Swaps in a minibinder against a bacterial CBS domain protein

The target was a bacterial CBS domain-containing protein, or possibly a single domain of one. Its site was a largely helical surface with adjoining loops, and the binder was an 82-residue miniprotein.

Target sequence: MKVQDVIETNACFLHEEDTILHASKFMKEERIRNLPVVDQNKKLVGLITLREIIETMFHNPDQILVRSAMLKQEQVVSVTQDIDLTQAIKIMMENKFGCLPVIDTKGILIGIISEANLLKVLQKYASLPLKS

Starting binder: ERERRRFRFFRGRDAFDDLIIDLYFEFVPPFKGGDSREERERIFRRLMARLGRENGIDDEEIEEILEFVFEAVDEFERRRRR

Modelled complex:
């Protein structure tokens, strides 16, 4: 099973010029905790997690840009869609990441893998009938 | 007292993140722009006191959450300086 088999390709993402207010509302409305940040060509340039939102919470979130708060690309671990799912899970577990952005060879964001996606996969396999 | 009132701030990113998410969404939507940091700190401390009473989070755990949040906010302030 590969990352492409479980990837959320309709993943939400942010642009660098979005406000933290927009990002926080997006997290609430979509019930997500991790938002990739892309440039105008949809190349991955950063990541906003809940930690980054909290870091700005004592400022006016309407006045803070995503690029000012985001984890920058060099701080973000990503994977490609053709990697084995077990390798992606290992990366998440060893580094305690709640999600991994998925990119192509040019750095274009394809989607994400999140703990929620993995639980859905687990639920699917746990519901399969046992042979008696 | 109720079981959740005996919680220590427990380890595990998921449980901590869930609490912090709830705090953020209670804290942020009531505010407009223009509030000072001092005003924000006072409001956040009141929120934490209320949630401590409602959820059985003792004073030591409240202080740990406050320290985490204020350290995170201070880190952002340091990054913004030119």
């Amino acid at each position: 099973m590969k990352v492409q088999d479980v990837i959320e390709t309709n993943a939400c993402f942010l642009h660098e010029e979005d406000t933290i207010l927009h990002a926080s509302k997006f997290m609430k409305e979509e019930r997500i905790r991790n938002l990739p940040v892309v440039d105008q060509n949809k190349k991955l340039v950063g990541l906003i997690t809940l930690r980054e939102i909290i870091e700005t919470m004592f400022h006016n979130p309407d006045q803070i840009l995503v690029r000012s708060a985001m984890l920058k690309q060099e701080q973000v671990v990503s994977v490609t869609q053709d990697i084995d799912l077990t390798q992606a899970i290992k990366i998440m577990m060893e580094n305690k990441f709640g999600c991994l952005p998925v990119i192509d060879t040019k750095g274009i964001l394809i989607g994400i893998i999140s703990e929620a996606n993995l639980l859905k996969v687990l639920q699917k396999y746990a519901s399969l009938p046992l042979k008696s | 007292e109720r079981e959740r009132r005996r919680f220590r701030f427990f380890r595990g990113r998921d449980a901590f993140d869930d609490l912090i998410i709830d705090l953020y969404f209670e804290f942020v939507p009531p505010f407009k722009g223009g509030d000072s940091r001092e005003e924000r700190e006072r409001i956040f401390r009141r929120l934490m006191a209320r949630l401590g009473r409602e959820n059985g989070i003792d004073d030591e755990e409240i202080e740990e959450i406050l320290e985490f949040v204020f350290e995170a906010v201070d880190e952002f302030e340091r990054r913004r300086r030119r």

At the outset, the binder's second, third and fourth helices faced a stretch of the target from Leu50 to Pro61, along with neighbours such as Ser24, Lys28 and Arg33. All structures and outcomes here came from computation, and no affinity was measured. Each round altered the current lead, initially the starting binder, and its swaps were carried forward only if they improved the prediction.

Round 1. The variant combining isoleucine 21 to glutamine and phenylalanine 27 to tyrosine was predicted to be a weaker binder than the current lead. Binder Ile21 had rested against target Arg33 and Leu50, and binder Phe27 against target Met57 and Phe58. The variant could not be placed reliably. Both swaps put polar groups into largely hydrophobic contacts, a plausible cost, but their effects could not be separated.

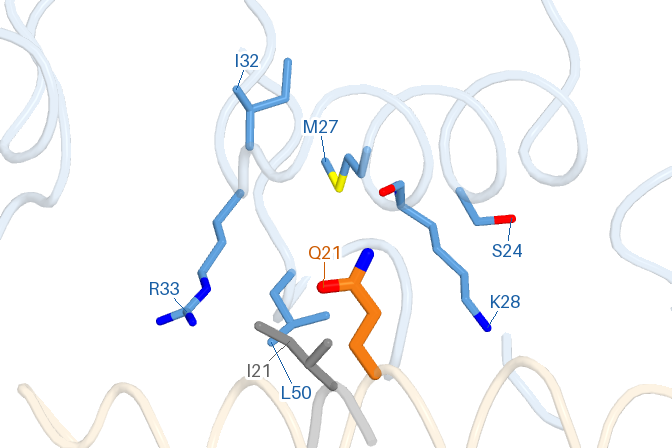
Isoleucine 21 to glutamine near target Lys28, Arg33 and Leu50, with the old side chain gray, the new one orange and target residues blue. In every panel, a dashed line is a polar contact in that particular model; a bond that most other predictions lack is treated as absent in the text.

Round 2. With phenylalanine 27 to lysine and glutamate 77 to glutamine, the complex was predicted to form far less readily, and its geometry was uncertain. Lysine put a charge where a ring had met target Met57 and Phe58. Glutamine removed the charge from a side chain that had hydrogen-bonded to target His59. Either could have contributed.

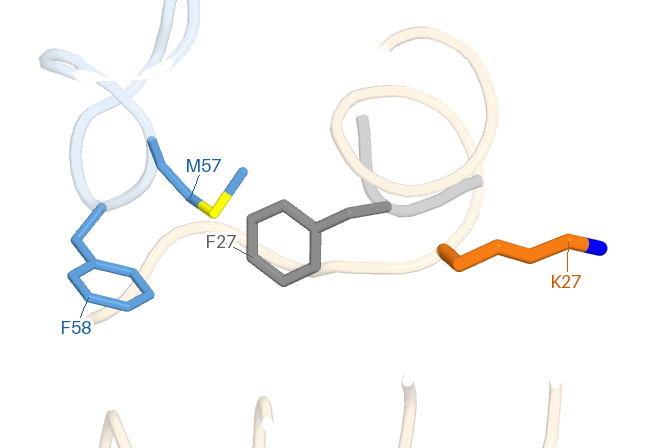
Phenylalanine 27 to lysine beside target Met57 and Phe58.

Round 3. The predicted outcome of glutamate 75 to leucine with arginine 80 to tyrosine was a large loss of binding. Binder Glu75 had only grazed target Glu55, while binder Arg80 had hydrogen-bonded to target His59. No dependable model of the complex emerged. Both swaps traded a charged, water-friendly residue for a more hydrophobic one, but the old contacts did little to explain so large a drop.

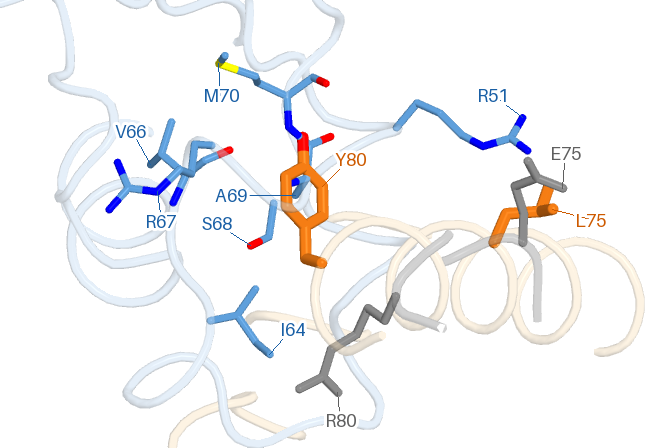
Arginine 80 to tyrosine and glutamate 75 to leucine, overlaid on the earlier design's pose, with target residues including Arg51, Ile64 and Ala69.

Round 4. The phenylalanine 27 to asparagine variant behaved as a compromised binder in the model. The small amide kept no consistent hold on the target, whereas the ring had lain against target Met57 and Phe58. Binder Ile20 also lost target Leu50, although binder Tyr24 picked up target Pro61. This lone swap suggested that position 27 needed hydrophobic bulk, in keeping with the tyrosine and lysine variants.

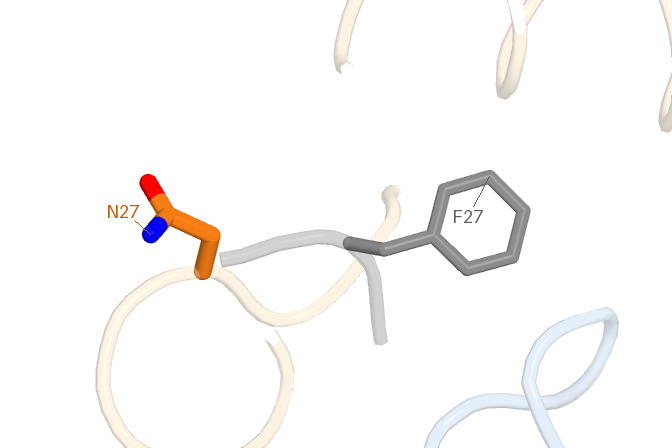
Phenylalanine 27 to asparagine, with the old binder overlaid on the new pose and no target residue near enough to draw.

Round 5. After valine 69 to alanine, the complex was expected to form less readily. Binder Val69 had sat against target Ile54 and Met57, which alanine scarcely reached. Binder Phe70 and Val73 gained contact with target Met57, and binder Glu75 formed a salt bridge with target Arg51, but binder Phe44 lost target Phe58. The new contacts apparently did not repay the loss of valine's close fit.

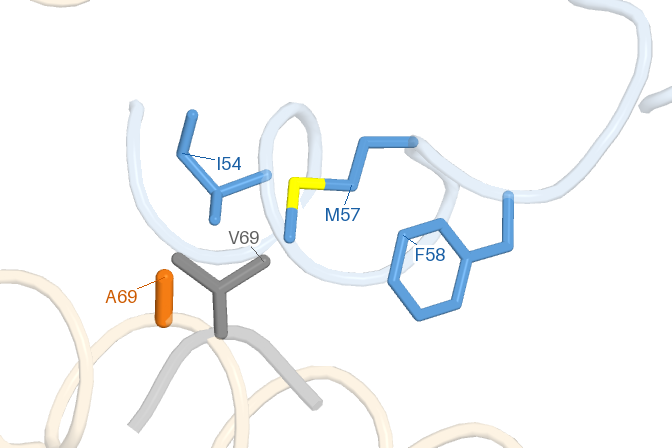
Valine 69 to alanine with target Ile54, Met57 and Phe58.

Round 6. The computed outcome of valine 73 to histidine was a loss of binding. Binder Val73 had been one of the residues surrounding target Phe58. With histidine there, the binder had no well-defined placement. A larger, polar ring probably fitted poorly in a space that had held a compact hydrocarbon.

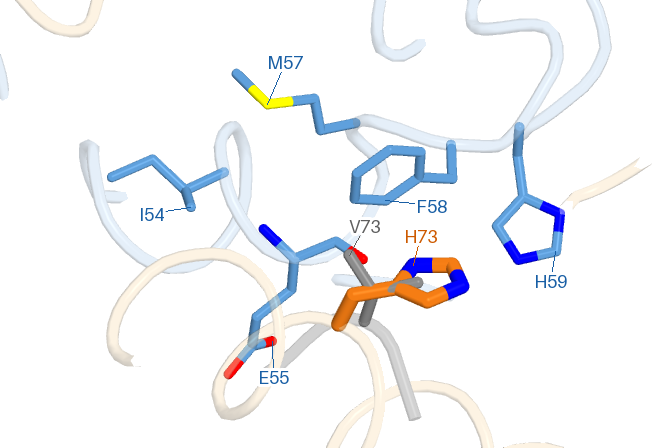
Valine 73 to histidine near target Ile54, Met57, Phe58 and His59.

Round 7. The glutamate 77 to histidine variant was modelled as a poorer binder. Glutamate had leaned on target His59 and hydrogen-bonded to it, but the new histidine only brushed it. Binder Arg80 lost its own hydrogen bond to that residue, while binder Tyr24 gained target Pro61. A carboxylate seemed the better partner for the target's imidazole, which also fitted the glutamine variant of round 2.

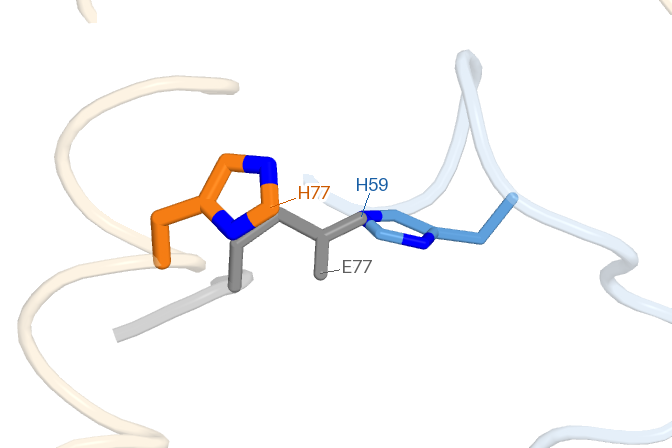
Glutamate 77 to histidine beside target His59.

Round 8. Changing alanine 72 to leucine was predicted to make the complex form less readily. Binder Ala72 had lain against target Arg51 and Glu55, and the leucine variant gave no trustworthy arrangement. Alanine lets helices approach closely, so the likely problem was too little room for a branched side chain.

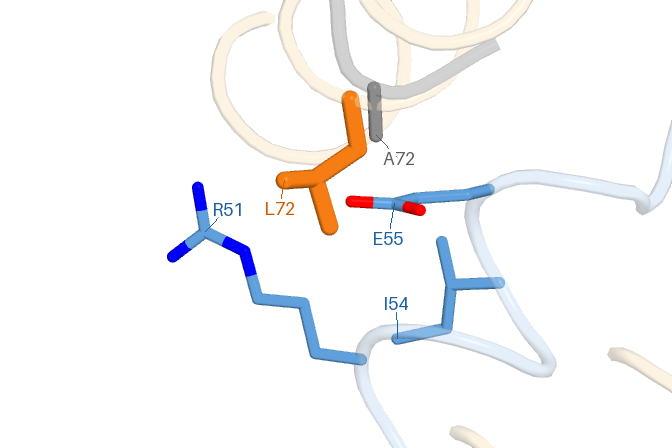
Alanine 72 to leucine with target Arg51, Ile54 and Glu55.

Round 9. Tyrosine 24 to aspartate, together with arginine 80 to glutamate, brought a large predicted loss of binding and left the docking unresolved. Binder Tyr24 had spanned target Ser24, Ile53, Ile54 and Met57, a mostly nonpolar surface ill suited to a short, charged residue. The other swap reversed the charge of a hydrogen-bond partner of target His59. Neither was tested alone.

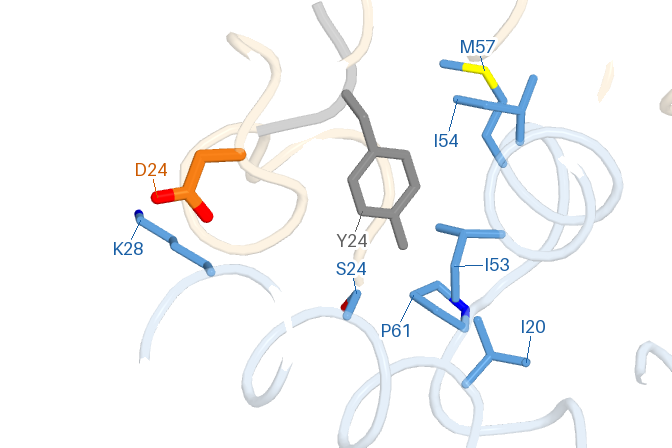
Tyrosine 24 to aspartate, overlaid on the earlier design's pose, near target Ser24, Ile53, Ile54 and Met57.

Round 10. The variant carrying arginine 37 to asparagine and valine 73 to isoleucine was computed to be a weaker binder. Binder Arg37 had lain along target Phe58, which the shorter asparagine hardly met. Binder Ile73 kept that ring and added target Met57, and binder Arg80 settled against target His59, but binder Phe44 lost target Phe58. Poorer enclosure of the ring, through either swap, may have outweighed the additions.

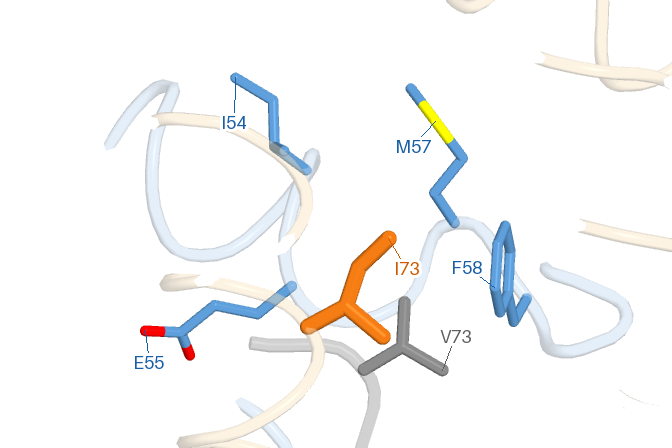
Valine 73 to isoleucine with target Ile54, Glu55, Met57 and Phe58.

Round 11. With isoleucine 21 to aspartate, the complex was expected to form far less readily, and no convincing binding mode was found. Binder Ile21 had touched target Arg33 and Leu50. Although aspartate might in principle pair with the arginine, hydrophobic cover for the leucine seemed to matter more. The glutamine variant of round 1 was consistent with that reading.

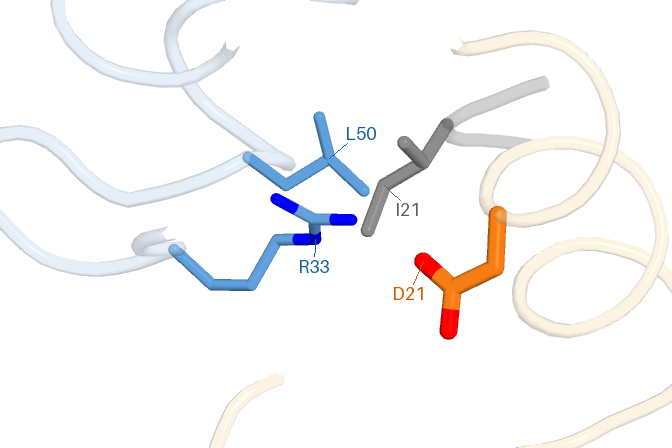
Isoleucine 21 to aspartate, overlaid on the earlier design's pose, beside target Arg33 and Leu50.

Round 12. The predicted outcome of isoleucine 20 to leucine was a gain in binding. Isoleucine had contacted target Leu50 and Ile54, while leucine in this model retained only Leu50. Binder Glu71 gained a salt bridge with target Arg51, and binder Val69 lost target Met57. These contacts did not clearly explain the gain, though leucine generally suits helices better and kept the position hydrophobic. This variant became the current lead.

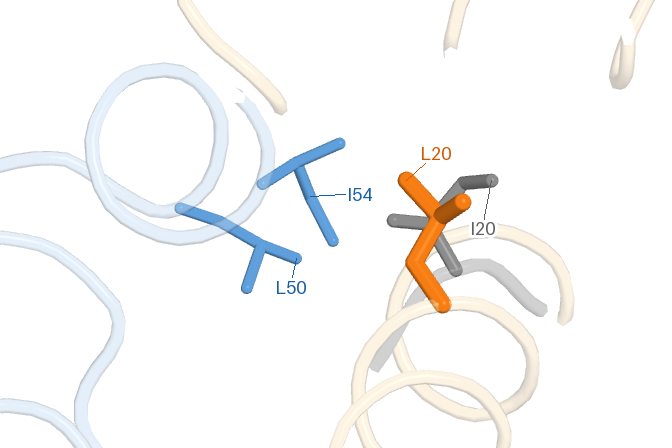
Isoleucine 20 to leucine with target Leu50 and Ile54.

Round 13. The aspartate 17 to tryptophan variant behaved as a severely compromised binder in the prediction, with no settled position on the target. Binder Asp17 had abutted target Leu50. A hydrophobic neighbour might seem to invite tryptophan, but the large ring probably crowded this edge of the site. It also removed a negative charge near target Arg33.

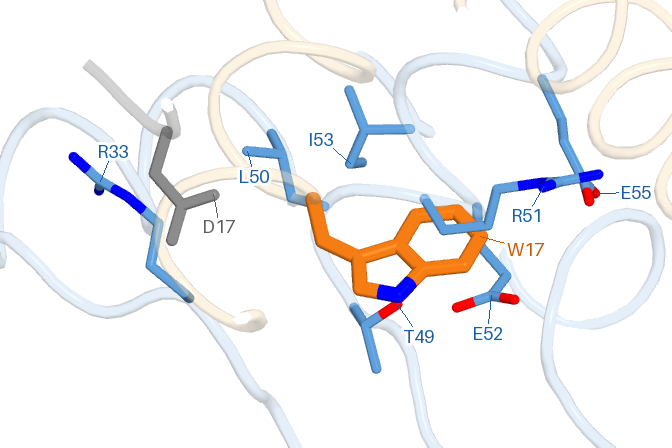
Aspartate 17 to tryptophan, overlaid on the earlier design's pose, near target Arg33, Leu50 and Arg51.

Round 14. Given tyrosine 24 to glycine and phenylalanine 44 to tyrosine, the complex was predicted to form far less readily and could not be modelled with confidence. In the current lead, binder Tyr24 had covered target Ser24, Ile53 and Met57, and binder Phe44 had met target Met57. Glycine removed a whole ring and tends to loosen helices, while the new tyrosine brought a hydroxyl into a nonpolar contact. Both were plausible causes.

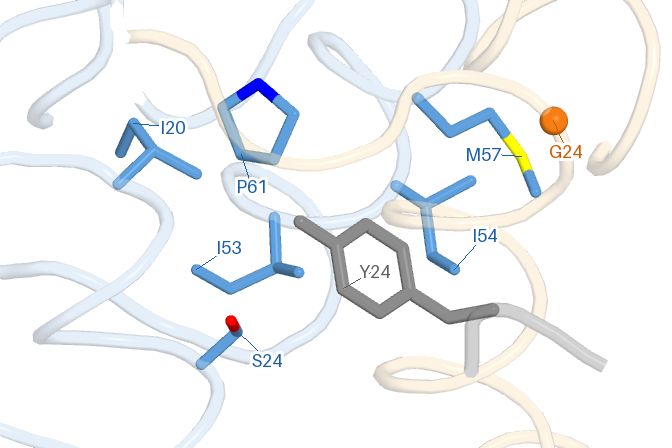
Tyrosine 24 to glycine, overlaid on the earlier design's pose, near target Ser24, Ile53, Ile54 and Met57.

Round 15. The computed outcome of arginine 37 to glutamine with arginine 40 to tyrosine was no real change in binding. Both new side chains lay against target Phe58, as the arginines had. The binder shifted, and its Glu71 lost the salt bridge with target Arg51. Positions 37 and 40 seemed to tolerate different chemistry provided they still reached the ring. The swaps were not kept.

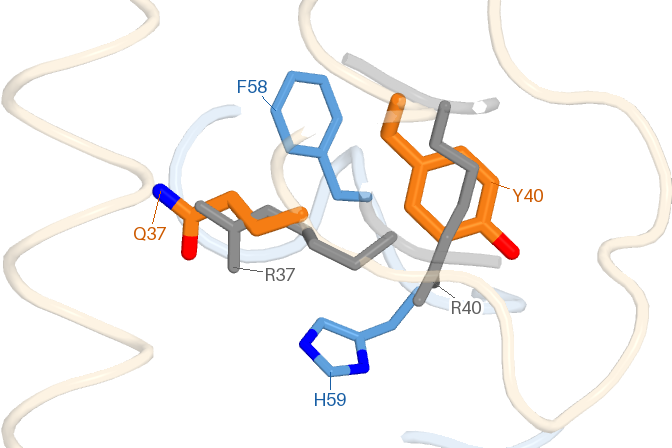
Arginine 40 to tyrosine and arginine 37 to glutamine with target Phe58 and His59.

Round 16. The variant with valine 28 to histidine and arginine 40 to lysine was modelled as an improved binder. Binder His28 preserved valine's contacts with target Met57 and Pro61 and added hydrogen bonds to the backbone of target Met57 and His59. Binder Lys40 stayed against target Phe58 and hydrogen-bonded to its backbone. Elsewhere, binder Tyr24 gained target Pro61 and a hydrogen bond to target Thr56, and binder Val69 regained target Met57. Binder Phe68 lost target Arg51, and binder Arg80 lost its hydrogen bond to target His59. Satisfying the target loop's backbone without giving up nonpolar contact probably helped, though neither swap could be credited alone. Both entered the current lead.

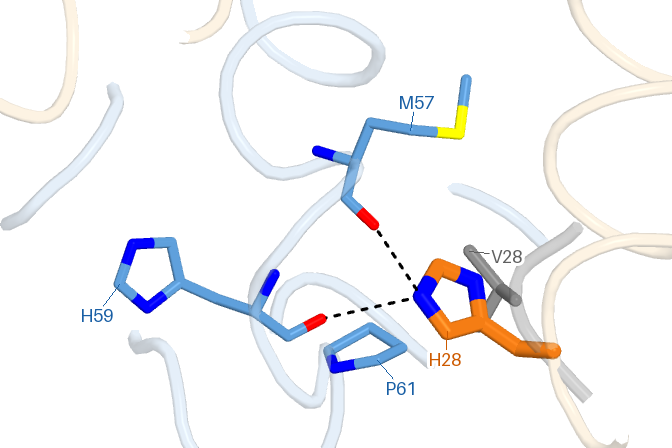
Valine 28 to histidine with target Met57, His59 and Pro61.

Round 17. After phenylalanine 44 to serine, the complex was expected to form far less readily. Binder Phe44 had pressed against target Met57 and Phe58, whereas serine only skimmed Phe58. Binder His28 also lost its backbone hydrogen bond to target His59. Binder Ile21 and Leu23 gained target Arg33 and Met57, respectively, and binder Arg80 exchanged close contact with target His59 for a hydrogen bond. These adjustments apparently could not make up for the missing hydrophobic ring.

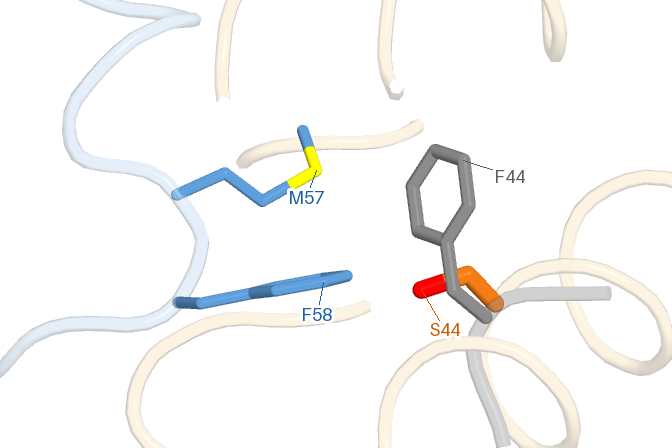
Phenylalanine 44 to serine beside target Met57 and Phe58.

Round 18. The predicted outcome of phenylalanine 70 to glycine was a loss of binding. Binder Phe70 had touched target Phe58, and glycine offered no lasting contact. The swap likely opened one side of the pocket around that ring and may also have weakened the binder's fourth helix.

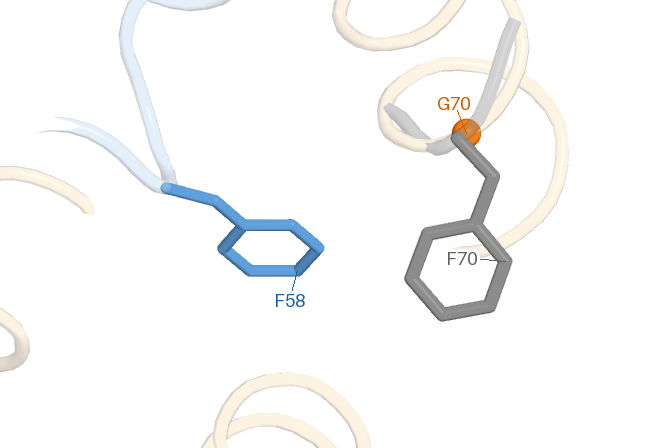
Phenylalanine 70 to glycine beside target Phe58.

The best design overall was the lead from round 16, carrying isoleucine 20 to leucine, valine 28 to histidine and arginine 40 to lysine. It was predicted to bind far better than the starting binder, with a confidently modelled interface.

Final binder: ERERRRFRFFRGRDAFDDLLIDLYFEFHPPFKGGDSREEKERIFRRLMARLGRENGIDDEEIEEILEFVFEAVDEFERRRRR

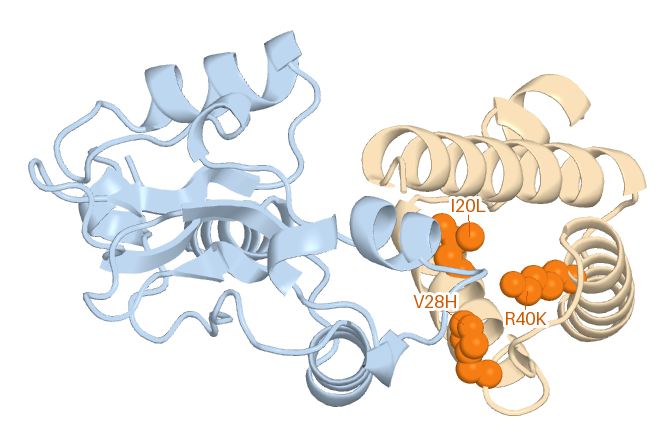
The whole final complex, with the target pale blue, the binder pale orange and side chains differing from the start shown as orange spheres.

The predictions favored, above all, hydrophobic enclosure of target Met57 and Phe58. Binder positions 27, 44 and 70 did best with phenylalanine, and positions 69 and 73 with compact valines. Target Leu50, Ile53 and Ile54 formed an adjoining nonpolar surface, served by binder Leu20, Ile21 and Tyr24, although the tyrosine was only ever replaced alongside another swap. Binder position 72 preferred a small residue, while positions 37 and 40 accepted varied side chains long enough to reach target Phe58.

Around that core, the models favored well-placed polar groups: binder His28 and Lys40, as a pair, bonding to the target loop's backbone, and binder Glu77 bonding to target His59. The final model also had untested salt bridges from binder Asp18 to target Arg31 and Arg33, binder Asp22 to target Lys28, and binder Arg79 to target Glu55. The changes to avoid, on these predictions, were shrinking the hydrophobic core residues, putting polar or charged groups at binder positions 21, 27, 44 or 73, and adding bulk at 17 or 72.